# Mutating an antibody Fv against a Strongyloidea immunoglobulin domain

The target is an immunoglobulin domain protein from Strongyloidea, possibly one domain of a longer chain.

Target: MRSYFPARPVVSVNSSDSMSVSPSDPSLVVAAPLHVSMESTAHIICPVNGYPHPLIVWYKDGIPLETSTKVSFHKNTVEINRIEDEDAGIYRCVASNQFPIYVDGPEQEFEVKVDRQLRISG

Starting Fv: VH: QVHLVQSGAEVKKPGASVKVSCKASGYTFTDYSIHWVRQAPGQRLEWMGWIMPRYDYTRYSQKFQDRVTITRDTSASTAYMELSSLRSEDTAVYYCALNIDFDTSGGKSIWGQGTMVTVSS VL: DIVMTQSPDSLAVSLGERATINCKSSQNLFYKPVNKNYLAWYQQKPGQPPKLLFYWASTRASGVPDRFSGSGSGTDFTLTISSLQAEDVAVYYCHQSRKMPLTFGGGTKVEIK

In silico complex, binder last:
Amino acid sequence: MRSYFPARPVVSVNSSDSMSVSPSDPSLVVAAPLHVSMESTAHIICPVNGYPHPLIVWYKDGIPLETSTKVSFHKNTVEINRIEDEDAGIYRCVASNQFPIYVDGPEQEFEVKVDRQLRISG
Amino acid sequence: QVHLVQSGAEVKKPGASVKVSCKASGYTFTDYSIHWVRQAPGQRLEWMGWIMPRYDYTRYSQKFQDRVTITRDTSASTAYMELSSLRSEDTAVYYCALNIDFDTSGGKSIWGQGTMVTVSS
Amino acid sequence: DIVMTQSPDSLAVSLGERATINCKSSQNLFYKPVNKNYLAWYQQKPGQPPKLLFYWASTRASGVPDRFSGSGSGTDFTLTISSLQAEDVAVYYCHQSRKMPLTFGGGTKVEIK
Repeated sequence: MRSYFPARPVVSVNSSDSMSVSPSDPSLVVAAPLHVSMESTAHIICPVNGYPHPLIVWYKDGIPLETSTKVSFHKNTVEINRIEDEDAGIYRCVASNQFPIYVDGPEQEFEVKVDRQLRISG
Repeated sequence: QVHLVQSGAEVKKPGASVKVSCKASGYTFTDYSIHWVRQAPGQRLEWMGWIMPRYDYTRYSQKFQDRVTITRDTSASTAYMELSSLRSEDTAVYYCALNIDFDTSGGKSIWGQGTMVTVSS
Repeated sequence: DIVMTQSPDSLAVSLGERATINCKSSQNLFYKPVNKNYLAWYQQKPGQPPKLLFYWASTRASGVPDRFSGSGSGTDFTLTISSLQAEDVAVYYCHQSRKMPLTFGGGTKVEIK
């Protein structure tokens, strides 16, 4: 039987575009901008792993995103259909999980936040 | 300890502009958004817009879109709000604030002390 | 824009008695993925900036006395002061951060009867 050890959310090694961690908030990671075309579909990945599998919540410009005809969610990815000028902005995924760090200890919540600016080209 | 310190009170004539500063300390300036909110005497709080300093990215309330400009100077850890074409109804206290968009800070809302702007002829 | 409507506009309550402030939003403030309402309560005294009392409708901010409670979900929210004290005389505002522009209620002035 395979066992899994709890692990707080961390950015995946294989998502190695230019990323930086805030010195004052080590849970905040800033990714490179994503450039997409008008009327295309943008795929924005939250490049985070953890166990239990982190809950991923998406925000645009500090406002929660919801499923709609324009917005859909698949695992760690948000898709934005038929890109328009107003879809540009700062997309944040907040990845969190929860587990005790010692036997019979209290549940502790862990999180990482990843920001990516969506820019629209030509 | 996180602080937002605003520039002093101003008296302006109609048609002039005002630029209010908001100096941040006690955190990495580029990590958090700064909002501008005003309050006319006896009236409700009114959101004017915000800036994400890391990205130099702004959003404005439609009401103020044509007259407000929010900027920042990262090296001075300072945000600015400039309101042009002032009218008497722009007489208000102007606040800068952190953590009023969503609550990532464990329930701490940080506000500047306010800047009174009086517009009279 | 999400319109925030408070009632009453003013409220006079005897010391030690219960004060109840209602807030209605024109749109649902509940966000299912995190199971939270994006509603906050602020207290404001003359010459001071607003002070946060509650966020996520019912979560108490640090340093807020136990006599204050926040409740409600969706579009209907309540701030309750179970036993009014002299220092509770203020204007109280609800505030939504579910959508931009961020909007505040019209305020409820609480006075001692």

The site combines target strand residues, including Val30, Ile90 and Asp115, with loops around Ser24 and from Asp61 to Glu66. HC and LC mark the antibody's heavy and light chains, each numbered sequentially; unmarked residues belong to the target. All structures and binding changes are computed, not measured.

## HC p.Tyr32Arg

Should HC p.Tyr32Arg be made, recognition is predicted to continue essentially unaltered. HC Tyr32, in CDR-H1, only grazes Asp25, and arginine finds no steady partner despite its complementary charge. The starting design is retained.

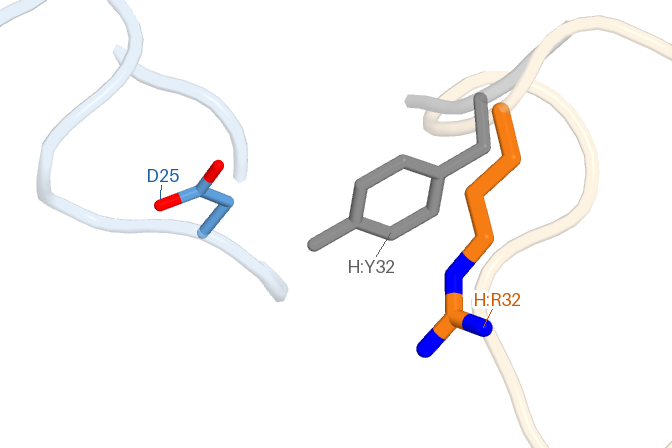
HC p.Tyr32Arg near Asp25, with the old side chain gray, the new one orange and target residues blue. Here and below, any dashes link polar atoms that lie close in one sampled model; the text counts only contacts that most of the models share.

## HC p.Tyr55Gln

The HC p.Tyr55Gln variant is expected to lose affinity. In CDR-H2, HC Tyr55 rests against Val30 and Ile90 and hydrogen-bonds to Asp115. The variant cannot be placed reliably, perhaps because glutamine lacks the ring that covers this hydrophobic patch.

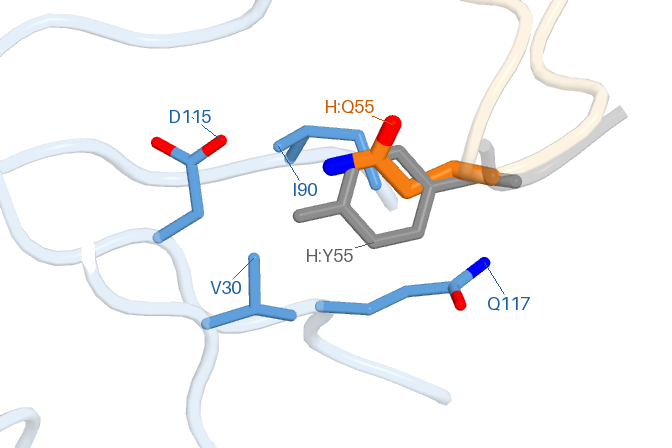
HC p.Tyr55Gln overlaid on the earlier pose, beside Val30, Ile90 and Asp115.

## HC p.Tyr32Trp / LC p.Pro33Asp

Carrying both mutations, the Fv is predicted to bind far more weakly than the starting design. HC Tyr32 only brushes Asp25, and LC Pro33, in CDR-L1, only brushes Leu55 and Val57. The variant's binding geometry is uncertain. A carboxylate near Glu66 might be repelled, but the tryptophan could also be responsible.

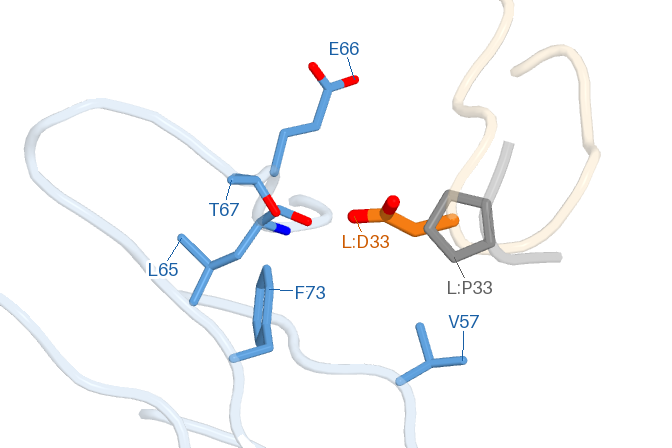
LC p.Pro33Asp overlaid on the earlier pose, near Val57, Leu65 and Glu66.

## HC p.Asp31Ile / HC p.Phe102Gln

With these mutations, predicted recognition deteriorates. HC Asp31 hydrogen-bonds to Ser22 and Ser24 and contacts Leu28, whereas isoleucine merely lies against Ser24 and Asp25. In CDR-H3, glutamine loses the packing of HC Phe102 against Gly62 and Arg92. Either loss could matter.

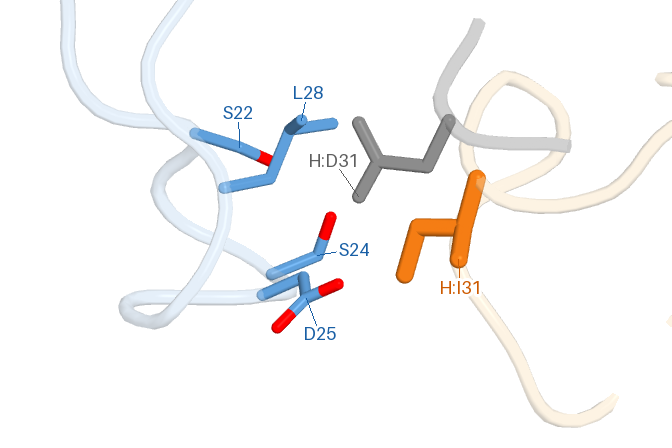
HC p.Asp31Ile with Ser22, Ser24, Asp25 and Leu28.

## LC p.Tyr31Phe / LC p.Pro33Val

This variant is expected to gain affinity. LC Phe31 keeps the tyrosine's contacts with Pro64 and Glu66 but loses those with Val57 and Leu65, including a hydrogen bond to the Leu65 backbone. LC Tyr38 also loses its hydrogen bond to Tyr59.

However, LC Val33 packs against Glu66 and forms a backbone hydrogen bond to it, plausibly through the amide hydrogen that proline lacks. The separate contributions are unresolved, and both mutations are carried forward.

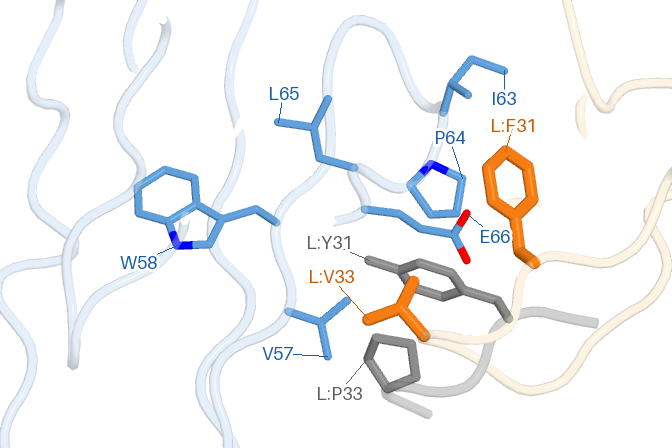
LC p.Tyr31Phe / LC p.Pro33Val beside Val57, Pro64, Leu65 and Glu66.

## HC p.Tyr55Arg

Carrying HC p.Tyr55Arg, the Fv is predicted to be much weaker than the best design so far. The tyrosine contacts Ile90 and hydrogen-bonds to Asp115. Arginine could in principle pair with that aspartate, yet no dependable pose emerges. As with glutamine, a flexible polar side chain seems a poor substitute for the ring.

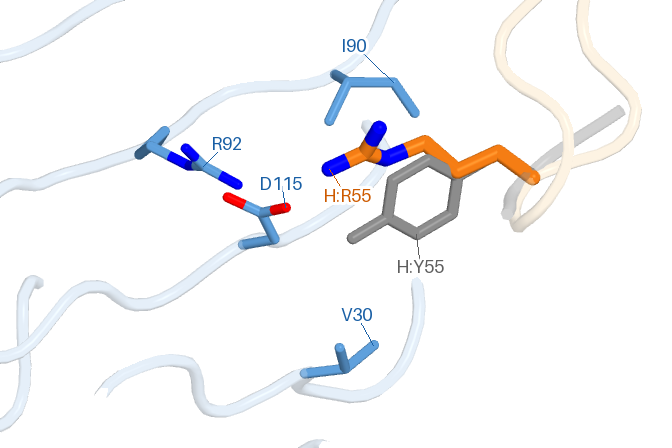
HC p.Tyr55Arg overlaid on the earlier pose, near Val30, Ile90, Arg92 and Asp115.

## HC p.Asp31Pro / LC p.Arg98Gly

Should both be made, recognition is predicted to deteriorate sharply. They remove the side chains that hydrogen-bond to Ser24 and, from CDR-L3, form a salt bridge with Glu66. Proline and glycine may also disturb their loops, but the pose is too uncertain to assign a cause.

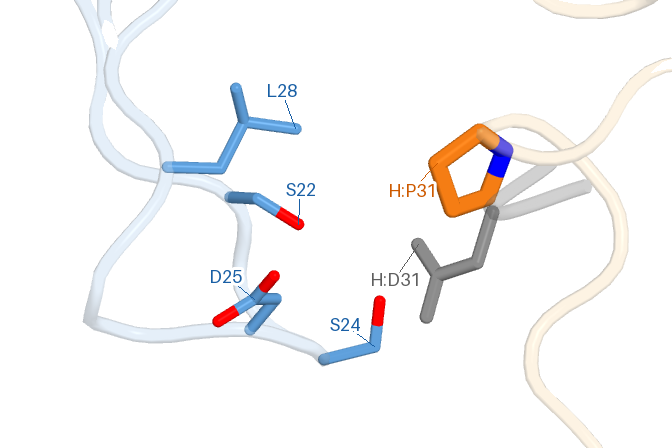
HC p.Asp31Pro overlaid on the earlier pose, near Ser22, Ser24 and Asp25.

## LC p.Phe31Asn / LC p.Tyr38Leu

This variant is expected to lose much of its affinity. Like phenylalanine, LC Asn31 contacts Pro64 and Glu66, and it adds hydrogen bonds to Glu66 and the Pro64 backbone. LC Leu38 loses the tyrosine's contact with Pro64, while HC Arg54 gains one with Leu28. The new bonds apparently cannot compensate for removing two rings from CDR-L1.

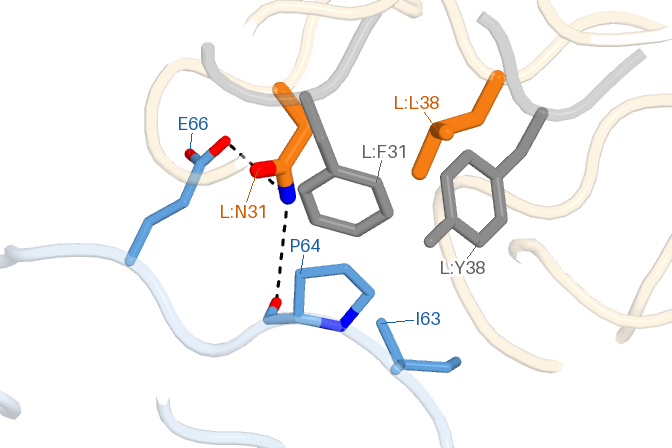
LC p.Phe31Asn / LC p.Tyr38Leu with Ile63, Pro64 and Glu66.

## LC p.Tyr38Leu

Carrying LC p.Tyr38Leu alone, the Fv is probably weaker than the best design so far. Leucine still reaches Pro64, so the contacts offer no clear explanation, although flat rings often stack well on proline. The predicted loss is milder than for the preceding pair, suggesting that LC Asn31 adds a penalty there.

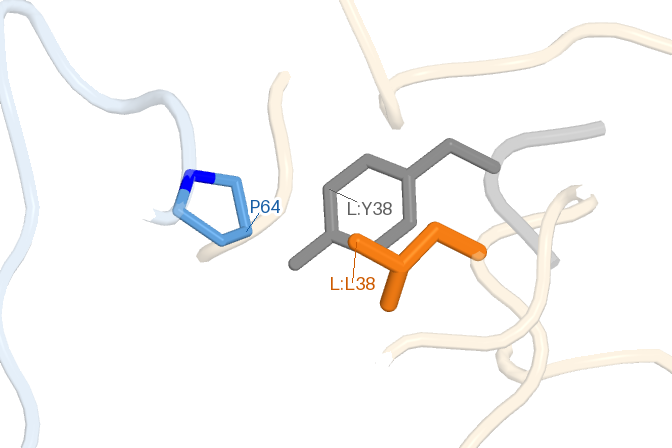
LC p.Tyr38Leu beside Pro64.

## LC p.Met100Tyr

With LC p.Met100Tyr, predicted recognition improves. In the best design so far, this CDR-L3 methionine makes only marginal contact with Asp61. Tyrosine packs against Asp61 and Ile63 and hydrogen-bonds to the Asp61 backbone, so both ring and hydroxyl appear to suit this loop. The mutation is carried forward.

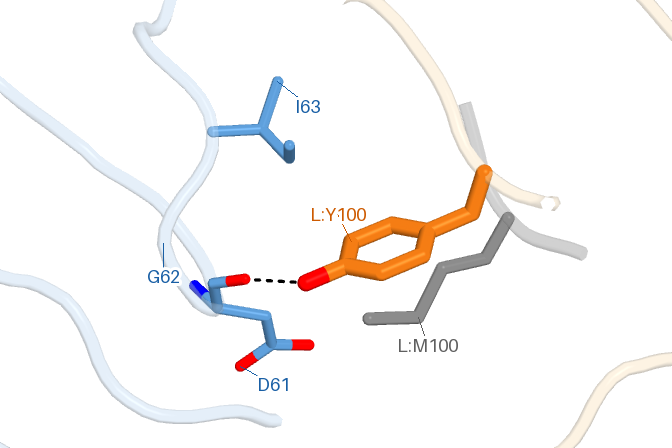
LC p.Met100Tyr with Asp61, Gly62 and Ile63.

## HC p.Thr104Arg / LC p.Phe31Tyr

This variant is expected to lose substantial affinity, and its modelled pose shifts. HC Thr104, in CDR-H3, has no steady partner; arginine reaches Asp61 and Gly62 but approaches the like-charged Arg92. LC residue 31 leaves Ile63 and Pro64 for Lys60, hydrogen-bonding to Asp87 and the Glu86 backbone. Charge repulsion may contribute, but neither mutation is isolated.

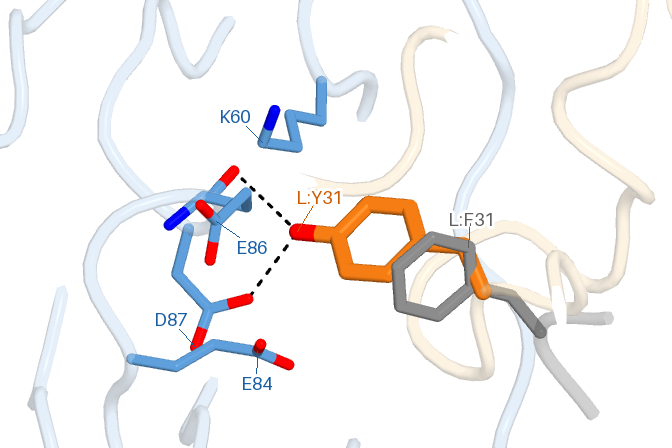
LC p.Phe31Tyr near Lys60, Glu86 and Asp87, with the earlier binder overlaid on the new pose.

## LC p.Phe31Tyr / LC p.Arg98Tyr

Carrying these mutations, the Fv is predicted to be far weaker than the best design so far. LC Phe31 lies against Ile63 and Pro64, and LC Arg98 pairs with Glu66, whereas the variant has no reliable placement. Both pairs restoring LC Tyr31 fare poorly, hinting that its hydroxyl is unfavorable in this background, though each includes another change.

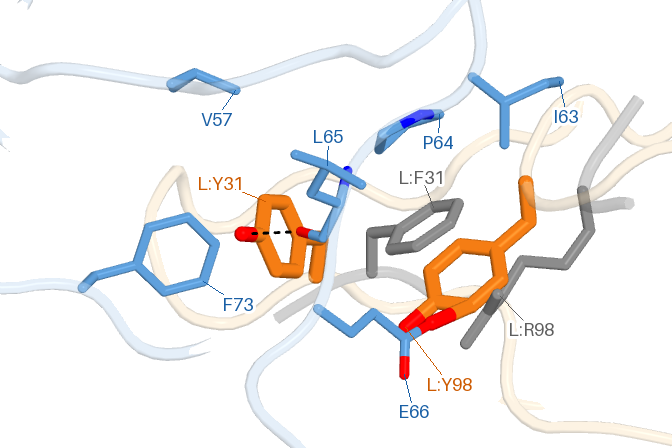
LC p.Phe31Tyr / LC p.Arg98Tyr overlaid on the earlier pose, near Ile63, Pro64 and Glu66.

## HC p.Thr104Leu / LC p.Arg98Thr

Should both be made, recognition is predicted to improve. Neither threonine nor leucine at HC 104 steadily contacts the target, and LC Thr98 gives up the Glu66 salt bridge for a glancing contact with Ile63. The contacts do not explain the gain, but the salt bridge is evidently dispensable here. Both mutations are carried forward.

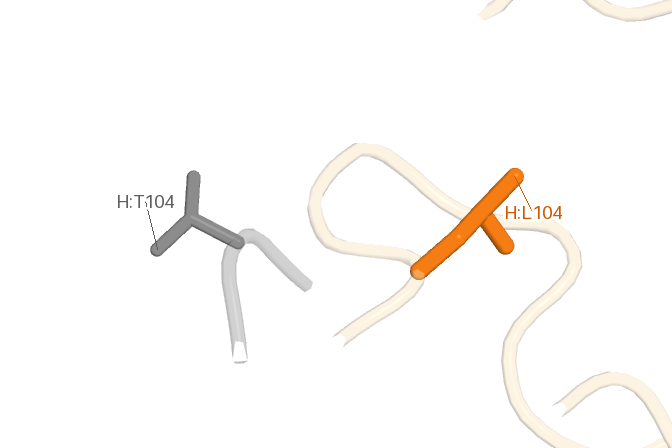
HC p.Thr104Leu, with the earlier binder overlaid on the new pose and no target residue close enough to draw.

## HC p.Phe102His

The HC p.Phe102His variant is expected to keep roughly the affinity of the best design so far. Histidine retains the phenylalanine's packing against Gly62 but not Asp61, and LC Tyr100 also stops packing against Asp61. A smaller, more polar ring seems tolerated, but phenylalanine is retained.

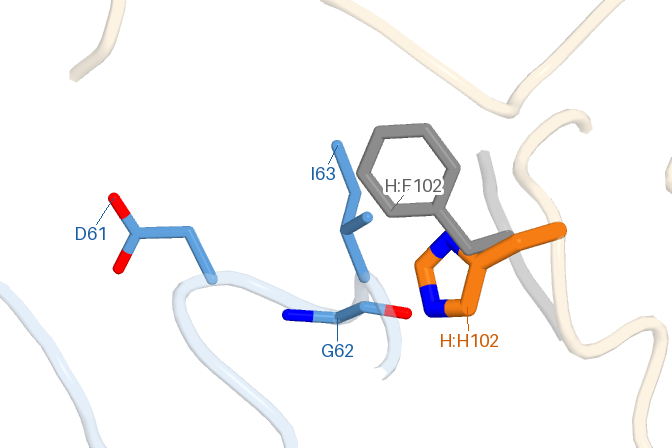
HC p.Phe102His with Asp61, Gly62 and Ile63.

## The resulting Fv

The best design overall carries HC p.Thr104Leu and LC p.Tyr31Phe / p.Pro33Val / p.Arg98Thr / p.Met100Tyr. Its interface is modelled with confidence, and its predicted binding is far stronger than the starting design's.

Final Fv: VH: QVHLVQSGAEVKKPGASVKVSCKASGYTFTDYSIHWVRQAPGQRLEWMGWIMPRYDYTRYSQKFQDRVTITRDTSASTAYMELSSLRSEDTAVYYCALNIDFDLSGGKSIWGQGTMVTVSS VL: DIVMTQSPDSLAVSLGERATINCKSSQNLFFKVVNKNYLAWYQQKPGQPPKLLFYWASTRASGVPDRFSGSGSGTDFTLTISSLQAEDVAVYYCHQSTKYPLTFGGGTKVEIK

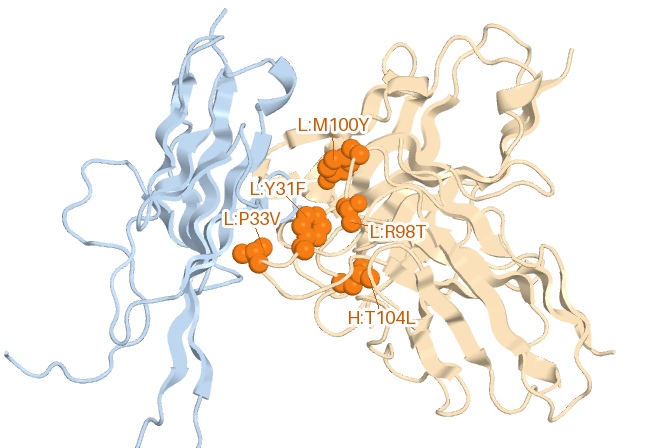
The final complex, with the target pale blue, the Fv pale orange and mutated side chains as orange spheres.

## What the predictions favor

On the strands, the predictions favor tyrosine at HC 55, covering Val30 and Ile90 while hydrogen-bonding to Asp115. HC Trp50, HC Met52, HC Tyr57 and HC Arg59 surround Asp61, the last with a salt bridge, though none is varied here. HC Asp31 supplies a hydrogen bond to Ser24.

Along the Asp61 to Glu66 loop, they favor aromatic side chains: tyrosine at LC 100 and LC 38, and phenylalanine or histidine at HC 102. LC Phe31 is favored together with LC Val33, whose backbone bonds to Glu66. Threonine at LC 98, paired with leucine at HC 104, is preferred to the original combination with its salt bridge.

They disfavor glutamine or arginine at HC 55 and leucine at LC 38. On evidence from paired mutations only, they also caution against replacing HC Asp31 or LC Phe31, and against placing an acid near Glu66 or a positive charge near Arg92.